# Side-chain replacements in an antibody Fv against acyl carrier protein

The target is acyl carrier protein from Bacteroidota.

Target (residues unprefixed): MNEEKLIEIVIEILKNAKKQIPANISMNMDLRNDLGLDSFNLAEMTVRIEDITGIDVFEAGVISTLQDAINRLK

Starting Fv (heavy chain H: and light chain L:, each numbered sequentially): VH: EVQLVESGGGLVQPGGSLRLSCAASGFDFDIRNMNWVRQAPGKGLEWVANINLDGSEKYYVDSVRGRFTISRDNAKNSLYLQMNSLRAEDTAVYYCARERFVPGDGIFSILAYWGQGTLVTVSS VL: DIQMTQSPSTLSASVGDRVTITCRASQSISSRLAWYQQKPRKAPKLLIYKASSLLSGVPSRFSGSGSGTEFTLTISSLQPDDFATYYCQQSYGFPWTFGGGTKVEIK

Here is the predicted structure of the unmutated complex.
Amino acid sequence: MNEEKLIEIVIEILKNAKKQIPANISMNMDLRNDLGLDSFNLAEMTVRIEDITGIDVFEAGVISTLQDAINRLK
Amino acid sequence: EVQLVESGGGLVQPGGSLRLSCAASGFDFDIRNMNWVRQAPGKGLEWVANINLDGSEKYYVDSVRGRFTISRDNAKNSLYLQMNSLRAEDTAVYYCARERFVPGDGIFSILAYWGQGTLVTVSS
Amino acid sequence: DIQMTQSPSTLSASVGDRVTITCRASQSISSRLAWYQQKPRKAPKLLIYKASSLLSGVPSRFSGSGSGTEFTLTISSLQPDDFATYYCQQSYGFPWTFGGGTKVEIK
Repeated sequence: MNEEKLIEIVIEILKNAKKQIPANISMNMDLRNDLGLDSFNLAEMTVRIEDITGIDVFEAGVISTLQDAINRLK
Repeated sequence: EVQLVESGGGLVQPGGSLRLSCAASGFDFDIRNMNWVRQAPGKGLEWVANINLDGSEKYYVDSVRGRFTISRDNAKNSLYLQMNSLRAEDTAVYYCARERFVPGDGIFSILAYWGQGTLVTVSS
Repeated sequence: DIQMTQSPSTLSASVGDRVTITCRASQSISSRLAWYQQKPRKAPKLLIYKASSLLSGVPSRFSGSGSGTEFTLTISSLQPDDFATYYCQQSYGFPWTFGGGTKVEIK
């Protein structure tokens, strides 16, 4: 999984939740404060990422940004 | 590192009350469903209760329904079990357990992380 | 409620033995079954989920099989660290239920 796919997942989640999608999504954006993802959105995000990669990026530690998530994926 | 630390166990008389706490750290608590599982001395495991990530859905084993209340405070990263009208058969070690989502033919919830447990003894 | 019947309740074995533990559900639970290992005075430790998937870090001598109503946990060559009590657990429907446990003891 690469950055583009991760951003696509975020965009799909925001669309399905009927939330605003930022014009330019960068990897240093905060998942909650900048992207507006709530706890249900983040739970869906972890499931979608794990379904593709087999990796639960939220398994341990606190994840704040998209960069934090991609770093767990190597 | 993921840590779950239970507290609030102790000795109580039948009909009494206790409140168990589970302090969570090292993960995003508010995106995880949480569970209580108990084990009577020398006996097997019994699932007790489940609460979803925002506390809007709660489930209980029949033997505790109406007497126990599971709750959570996501601002404090804490899970609770309020136990009322305690009976001798409630004597057990109580474990806090965190679910992990697992992809497949539907989402499977598994109990991958457990605390050390807290002992509740209900005795005259 | 879904009853989980686990057998045997106690098993005596030697290091190097092949050990098989069986779990039967009172109704189909698809593959929504987990296996746990528990040592005295310790919390259970997840070994296998989805009936046959090993959790990362679990030794490959552990394997699980089955679907529907009948499930097995196999230890291909028992090691000293494997003397423990094992539990199956269904997550198909609330209330989630565990089997009665299988204590694996040194012979």

Every structure and outcome here comes from computer prediction, with nothing measured in the lab.

## 1. H:F101R and H:P103R

Both replacements are in CDR-H3, facing a helical part of the target. In the starting design, our first reference, H:Phe101 rests on Val47 and H:Pro103 lies against Glu50 and Asp51.

The candidate ranks far better and becomes the reference. H:Arg103 forms a salt bridge with Asp51, while H:Arg101 only grazes Val47. The light chain now engages Glu50, through a hydrogen bond from L:Tyr49 and a salt bridge from L:Lys50, although H:Asp28 loses its bridge to the target's Arg32. Added positive charge probably suits this acidic patch, but we cannot divide the credit between the arginines.

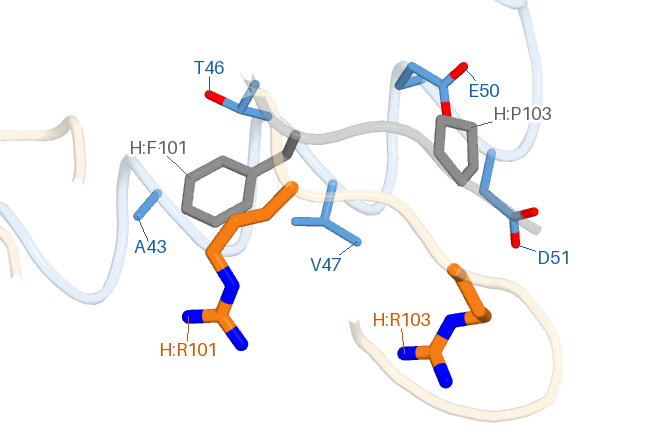
H:F101R and H:P103R near Val47, Glu50 and Asp51, with old side chains gray, new ones orange and target residues blue. In every panel, a dashed line is a polar contact in that particular model; the discussion ignores those that don't recur across predictions.

## 2. H:R101F and H:I107T

This candidate restores phenylalanine at H:101, where arginine brushes Val47, and puts a polar threonine in place of H:Ile107, which packs against the same valine.

The result is a predicted loss, so the reference stays. H:Phe101 covers Ala43 and Val47, and H:Thr107 still reaches Val47, but the salt bridges from H:Arg103 to Asp51 and from L:Lys50 to Glu50 disappear. The extra packing apparently does not repay those losses, and either replacement could be responsible.

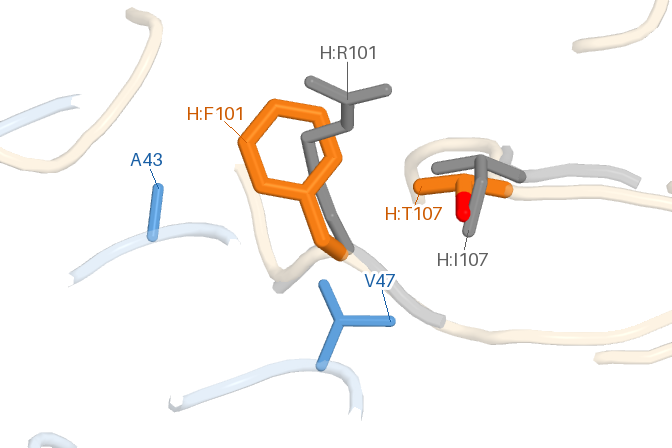
H:R101F and H:I107T beside Ala43 and Val47.

## 3. H:R100F and H:I107V

H:Arg100, in CDR-H3, pairs with Glu50 and here becomes aromatic. H:Ile107, on Val47, is shortened by a methyl group.

By the score the two designs are about level, and the reference is kept. H:Phe100 lies against Glu50 and Asp56, and H:Val107 holds on to Val47. Packing by the ring may substitute for the salt bridge, or the valine may be offsetting a cost.

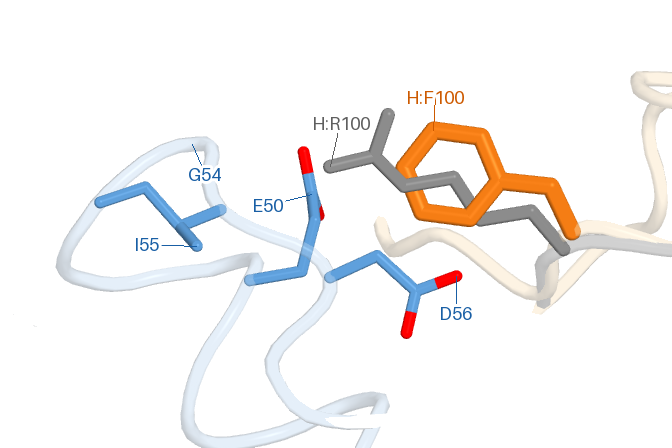
H:R100F with Glu50, Gly54, Ile55 and Asp56.

## 4. H:R32F and H:V102L

In CDR-H1, H:Arg32 bridges to Asp56 and hydrogen-bonds to the backbone of Phe58. H:Val102, in CDR-H3, makes only glancing contact with Val47 and Glu50.

This pair is inferior by the score and is set aside. H:Phe32 packs against Phe58 but can make neither polar bond. H:Leu102 settles against Glu50, which loses L:Tyr49 and L:Lys50 as partners, while H:Asp30 gains a backbone hydrogen bond to Ser39. Each replacement plausibly trades polar bonds for less useful nonpolar contact.

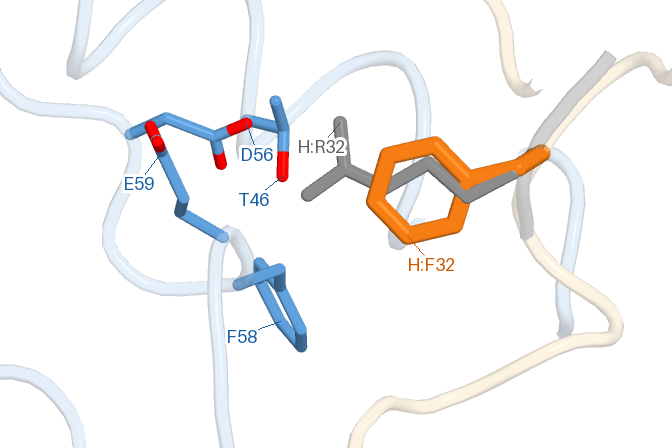
H:R32F among Thr46, Asp56, Phe58 and Glu59.

## 5. L:L55Q

Glutamine replaces L:Leu55, a CDR-L2 residue with no consistent target contact.

The ranking is essentially unchanged, and the leucine stays. L:Gln55 does not engage the target either, so its amide probably has nothing to add.

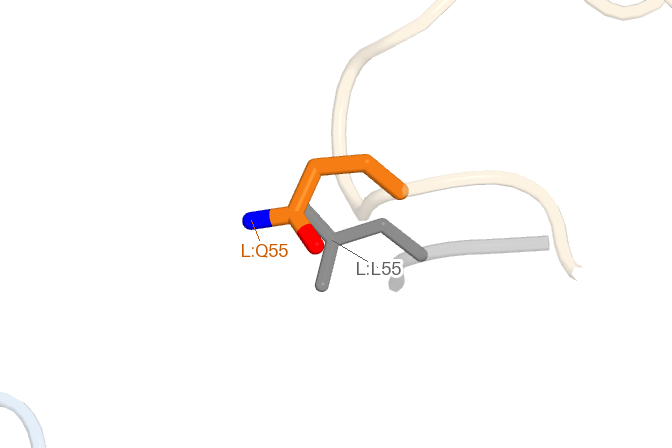
L:L55Q, with no target residue near enough to be drawn.

## 6. H:R98Q

H:Arg98 sits at the base of CDR-H3, lying against Glu59 and donating a hydrogen bond to its backbone. Glutamine is polar too, but shorter and uncharged.

The candidate is expected to be a much weaker binder and is dropped. H:Gln98 hardly reaches Glu59, and H:Asp28 loses its hydrogen bond to the backbone of Ile63. Because this is a lone replacement, the loss can be assigned to H:98. Arginine's reach and charge probably help hold this acidic target loop against the heavy chain.

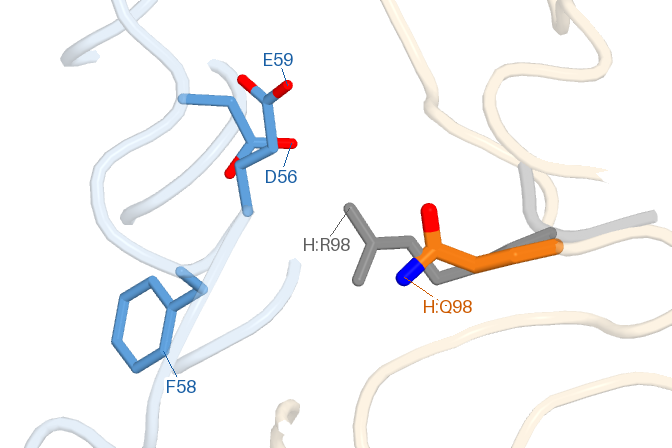
H:R98Q beside Asp56, Phe58 and Glu59.

## 7. H:G26Q and H:F27Y

These are neighbors in CDR-H1. H:Gly26 shares a backbone-to-backbone hydrogen bond with Gly61, and H:Phe27 skims Phe58, Glu59 and Gly61.

The candidate ranks worse, leaving the reference in place. H:Tyr27 packs against Gly61 and Val62, but H:Gln26 loses steady contact. H:Val2 slides from Ala60 to Glu59, and H:Asp28 gains contact with Phe58. The hydrogen bonds from H:Asp28 and H:Arg32 to the backbones of Ile63 and Phe58 are lost. The likely cost is a poorer fit along the target's main chain, though neither replacement is tested alone.

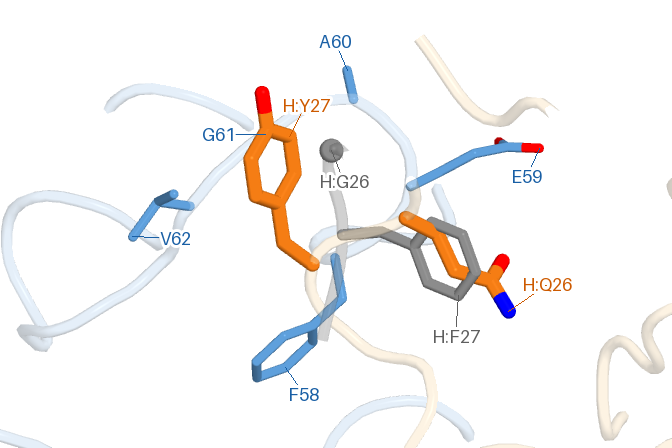
H:G26Q and H:F27Y along the target stretch from Phe58 to Val62.

## 8. H:F27Q and H:R98N

Small amides replace both H:Phe27, which lightly touches Phe58, Glu59 and Gly61, and H:Arg98, which bonds to the Glu59 backbone.

A large predicted loss follows, and neither is kept. The pose shifts, with H:Asn98 out of steady contact and H:Gln27 just brushing Val62. The hydrogen bonds to Gly61 and Ile63 go, as does the contact of H:Val2 with Ala60. Removing the arginine could explain much of this, given candidate 6, although losing the ring may also unsettle CDR-H1.

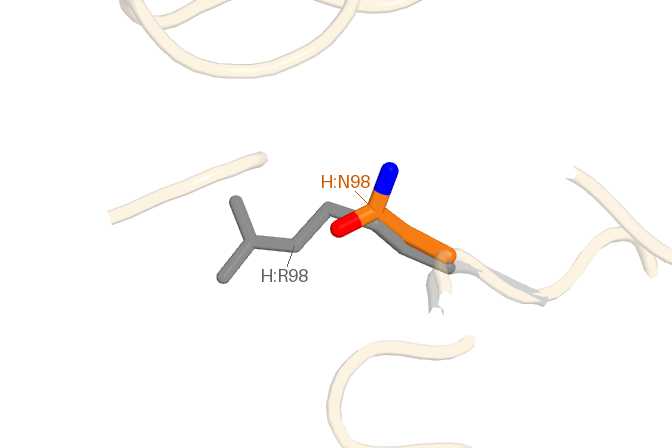
H:R98N, with the old binder laid onto the new pose and no target residue close enough to draw.

## 9. H:I107V and L:F94Y

Valine again replaces H:Ile107 against Val47. It now comes with a hydroxyl added to L:Phe94, a CDR-L3 residue that makes no lasting target contact.

This candidate is superior by the score, and both replacements enter the reference. H:Val107 packs on Val47 as before, and L:Tyr94 stays clear of the target. The contacts do not explain the gain, and neither change can claim it alone.

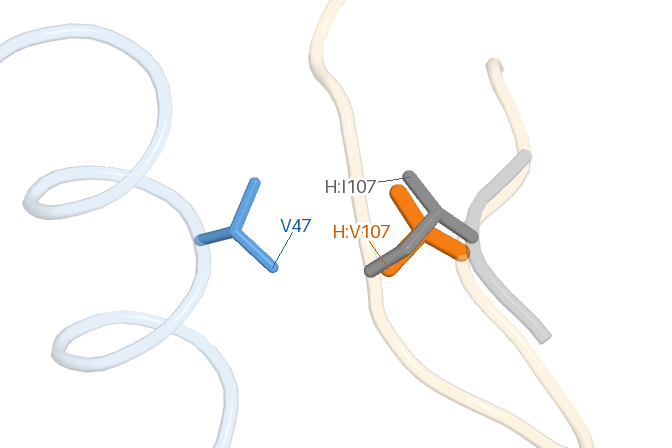
H:I107V next to Val47.

## 10. H:R100H

In the current reference, H:Arg100 forms salt bridges with Asp56 and Glu59. Histidine is shorter and mostly neutral at physiological pH.

The predicted loss is large, so arginine remains. H:His100 touches and hydrogen-bonds to Asp56, but the bridges are gone. H:Val107 leaves Val47 and L:Lys50 releases Glu50, while H:Arg103 picks up Val47 and H:Asp28 picks up Val62. Since phenylalanine was tolerated in candidate 3, albeit on a different background, charge may not be the whole story. Histidine may offer neither arginine's ion pairs nor phenylalanine's packing.

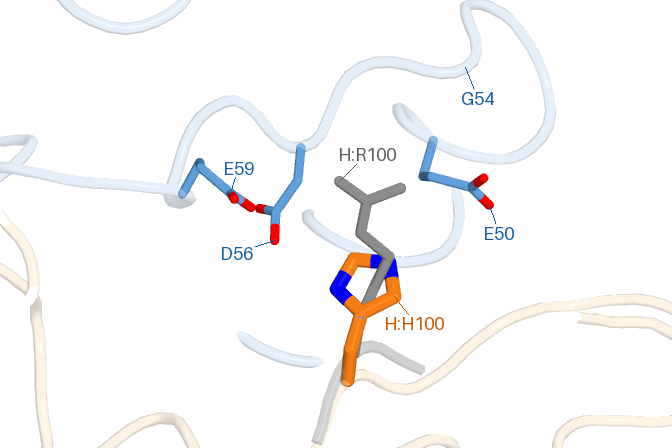
H:R100H with Glu50, Gly54, Asp56 and Glu59.

## 11. H:D54E

H:Asp54, in CDR-H2, lies against Phe40. The replacement lengthens it by a methylene and preserves the charge.

The score barely moves, and the reference stands. H:Glu54 also rests on Phe40. Elsewhere, H:Asp28 gains a bridge to the target's Arg32 and contact with Val62, while H:Leu53 loses Ser39. Either acid seems to serve equally beside this ring.

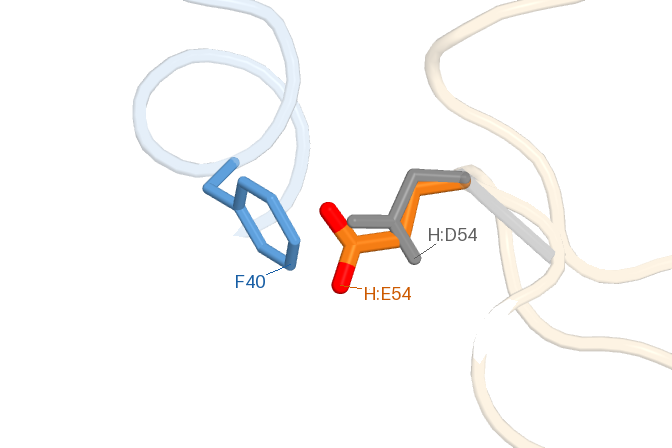
H:D54E against Phe40.

## 12. H:R98L and H:R100T

H:Arg98 bonds to both the backbone and the carboxylate of Glu59, and H:Arg100 bridges to Asp56 and Glu59. Both become shorter and neutral.

The candidate ranks far worse and is discarded. No reliable pose emerges, so there are no new contacts to interpret. Removing both positive charges from this acidic loop is the likely cause, in line with the single replacements at these positions.

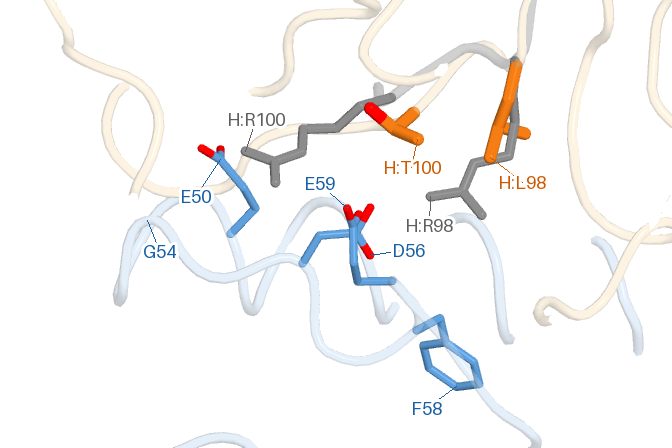
H:R98L and H:R100T laid onto the earlier design's pose, near Glu50, Asp56, Phe58 and Glu59.

## 13. H:D28W

H:Asp28, in CDR-H1, is only in loose contact with the target's Arg32, Phe58, Gly61, Val62 and Ile63. Tryptophan exchanges its charge for a broad indole ring.

The model expects a stronger binder, and this becomes the reference. H:Trp28 packs against the target's Arg32, Leu42, Phe58, Val62 and Ile63, and H:Arg98 gains a salt bridge with Asp56. This patch is mostly hydrophobic, so covering it is probably worth more than aspartate's intermittent polar bonds.

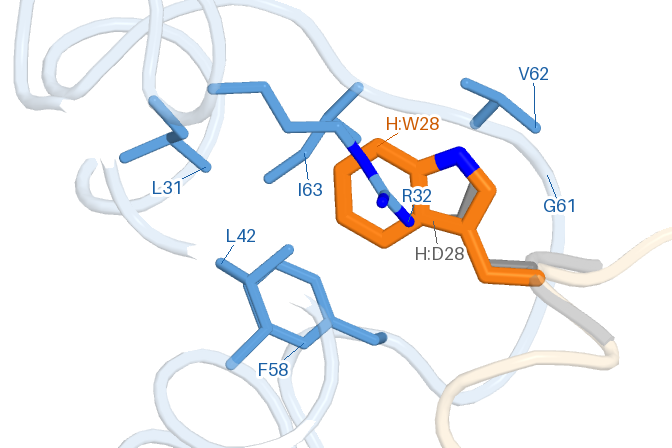
H:D28W among the target's Arg32, Leu42, Phe58, Val62 and Ile63.

## 14. H:G26D and H:W28L

Aspartate replaces H:Gly26, whose backbone bonds to Gly61. Leucine replaces H:Trp28, which spreads across the patch around Phe58 and Val62.

There is no clear predicted gain or loss, and the reference is retained. H:Asp26 keeps the backbone bond, so glycine is evidently not required for it. H:Leu28 covers only Phe58 and Val62. H:Arg100 exchanges its Asp56 bridge for packing and a hydrogen bond to the Gly54 backbone. A smaller hydrophobic side chain may suffice at H:28, unless the aspartate is compensating.

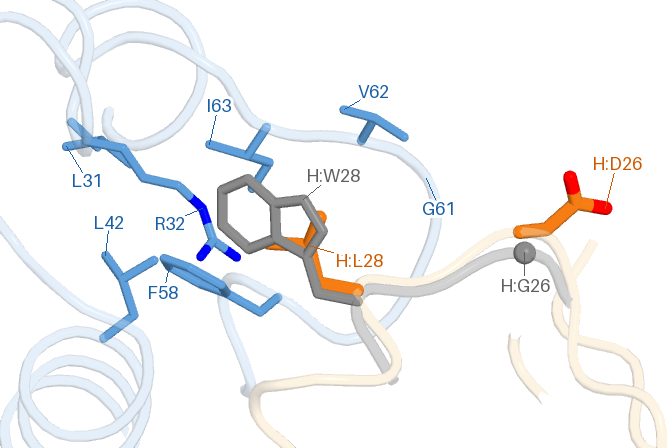
H:G26D and H:W28L near Phe58, Gly61, Val62 and Ile63.

## 15. H:L53F and H:R98N

H:Leu53, in CDR-H2, rests on Ser39 and Phe40 and becomes aromatic. Asparagine replaces H:Arg98, which bridges to Asp56 and bonds to the Glu59 backbone.

By the score this candidate is far inferior, and the reference holds. The model cannot place the Fv with confidence. Every candidate lacking H:Arg98 ranks far worse, so its removal is the likely cause, and we learn little about phenylalanine at H:53.

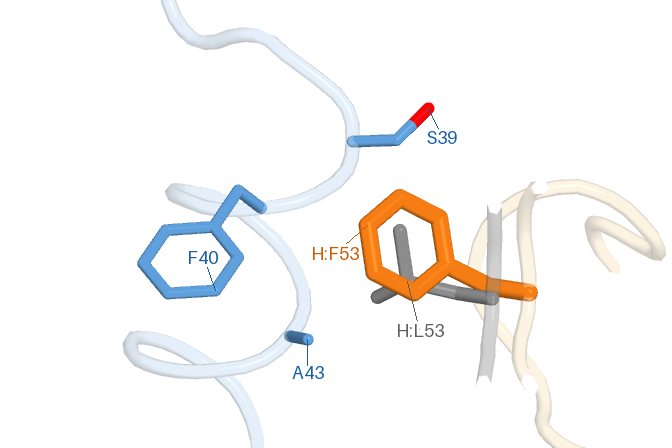
H:L53F beside Ser39, Phe40 and Ala43.

## The final design and what the target favors

Candidate 13 is the best overall, carrying H:D28W, H:F101R, H:P103R, H:I107V and L:F94Y. It ranks far better than the start, with a confidently predicted interface.

Final Fv: VH: EVQLVESGGGLVQPGGSLRLSCAASGFWFDIRNMNWVRQAPGKGLEWVANINLDGSEKYYVDSVRGRFTISRDNAKNSLYLQMNSLRAEDTAVYYCARERRVRGDGVFSILAYWGQGTLVTVSS VL: DIQMTQSPSTLSASVGDRVTITCRASQSISSRLAWYQQKPRKAPKLLIYKASSLLSGVPSRFSGSGSGTEFTLTISSLQPDDFATYYCQQSYGYPWTFGGGTKVEIK

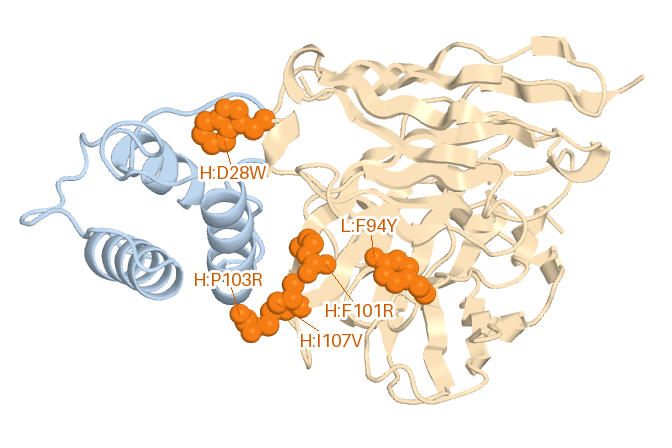
The final complex, with the target pale blue, the binder pale orange and side chains that differ from the start as orange spheres.

The predictions favor long, positive side chains against the target's acidic residues. H:Arg98 has the clearest support and works alongside H:Arg32 and H:Arg100 around Asp56 and Glu59. At the neighboring helix, the arginine pair at H:101 and H:103 is favored, with H:Arg103 meeting Asp51 and with L:Tyr49 and L:Lys50 engaging Glu50.

Nonpolar surfaces call for hydrophobic partners. Tryptophan at H:28, or perhaps leucine, suits the patch around Phe58 and Val62. H:Ile31 rests on Leu42 and Phe58, H:Leu53 on Phe40, and H:Val107 on Val47. Conservative change at H:54 and a polar residue at L:55 make little difference.

The predictions argue against shorter, neutral residues at H:98 and against histidine at H:100. They also disfavor combinations that add packing while sacrificing the polar bonds to Glu50, Asp51 and Asp56, or those to the target backbone at Phe58 and Gly61.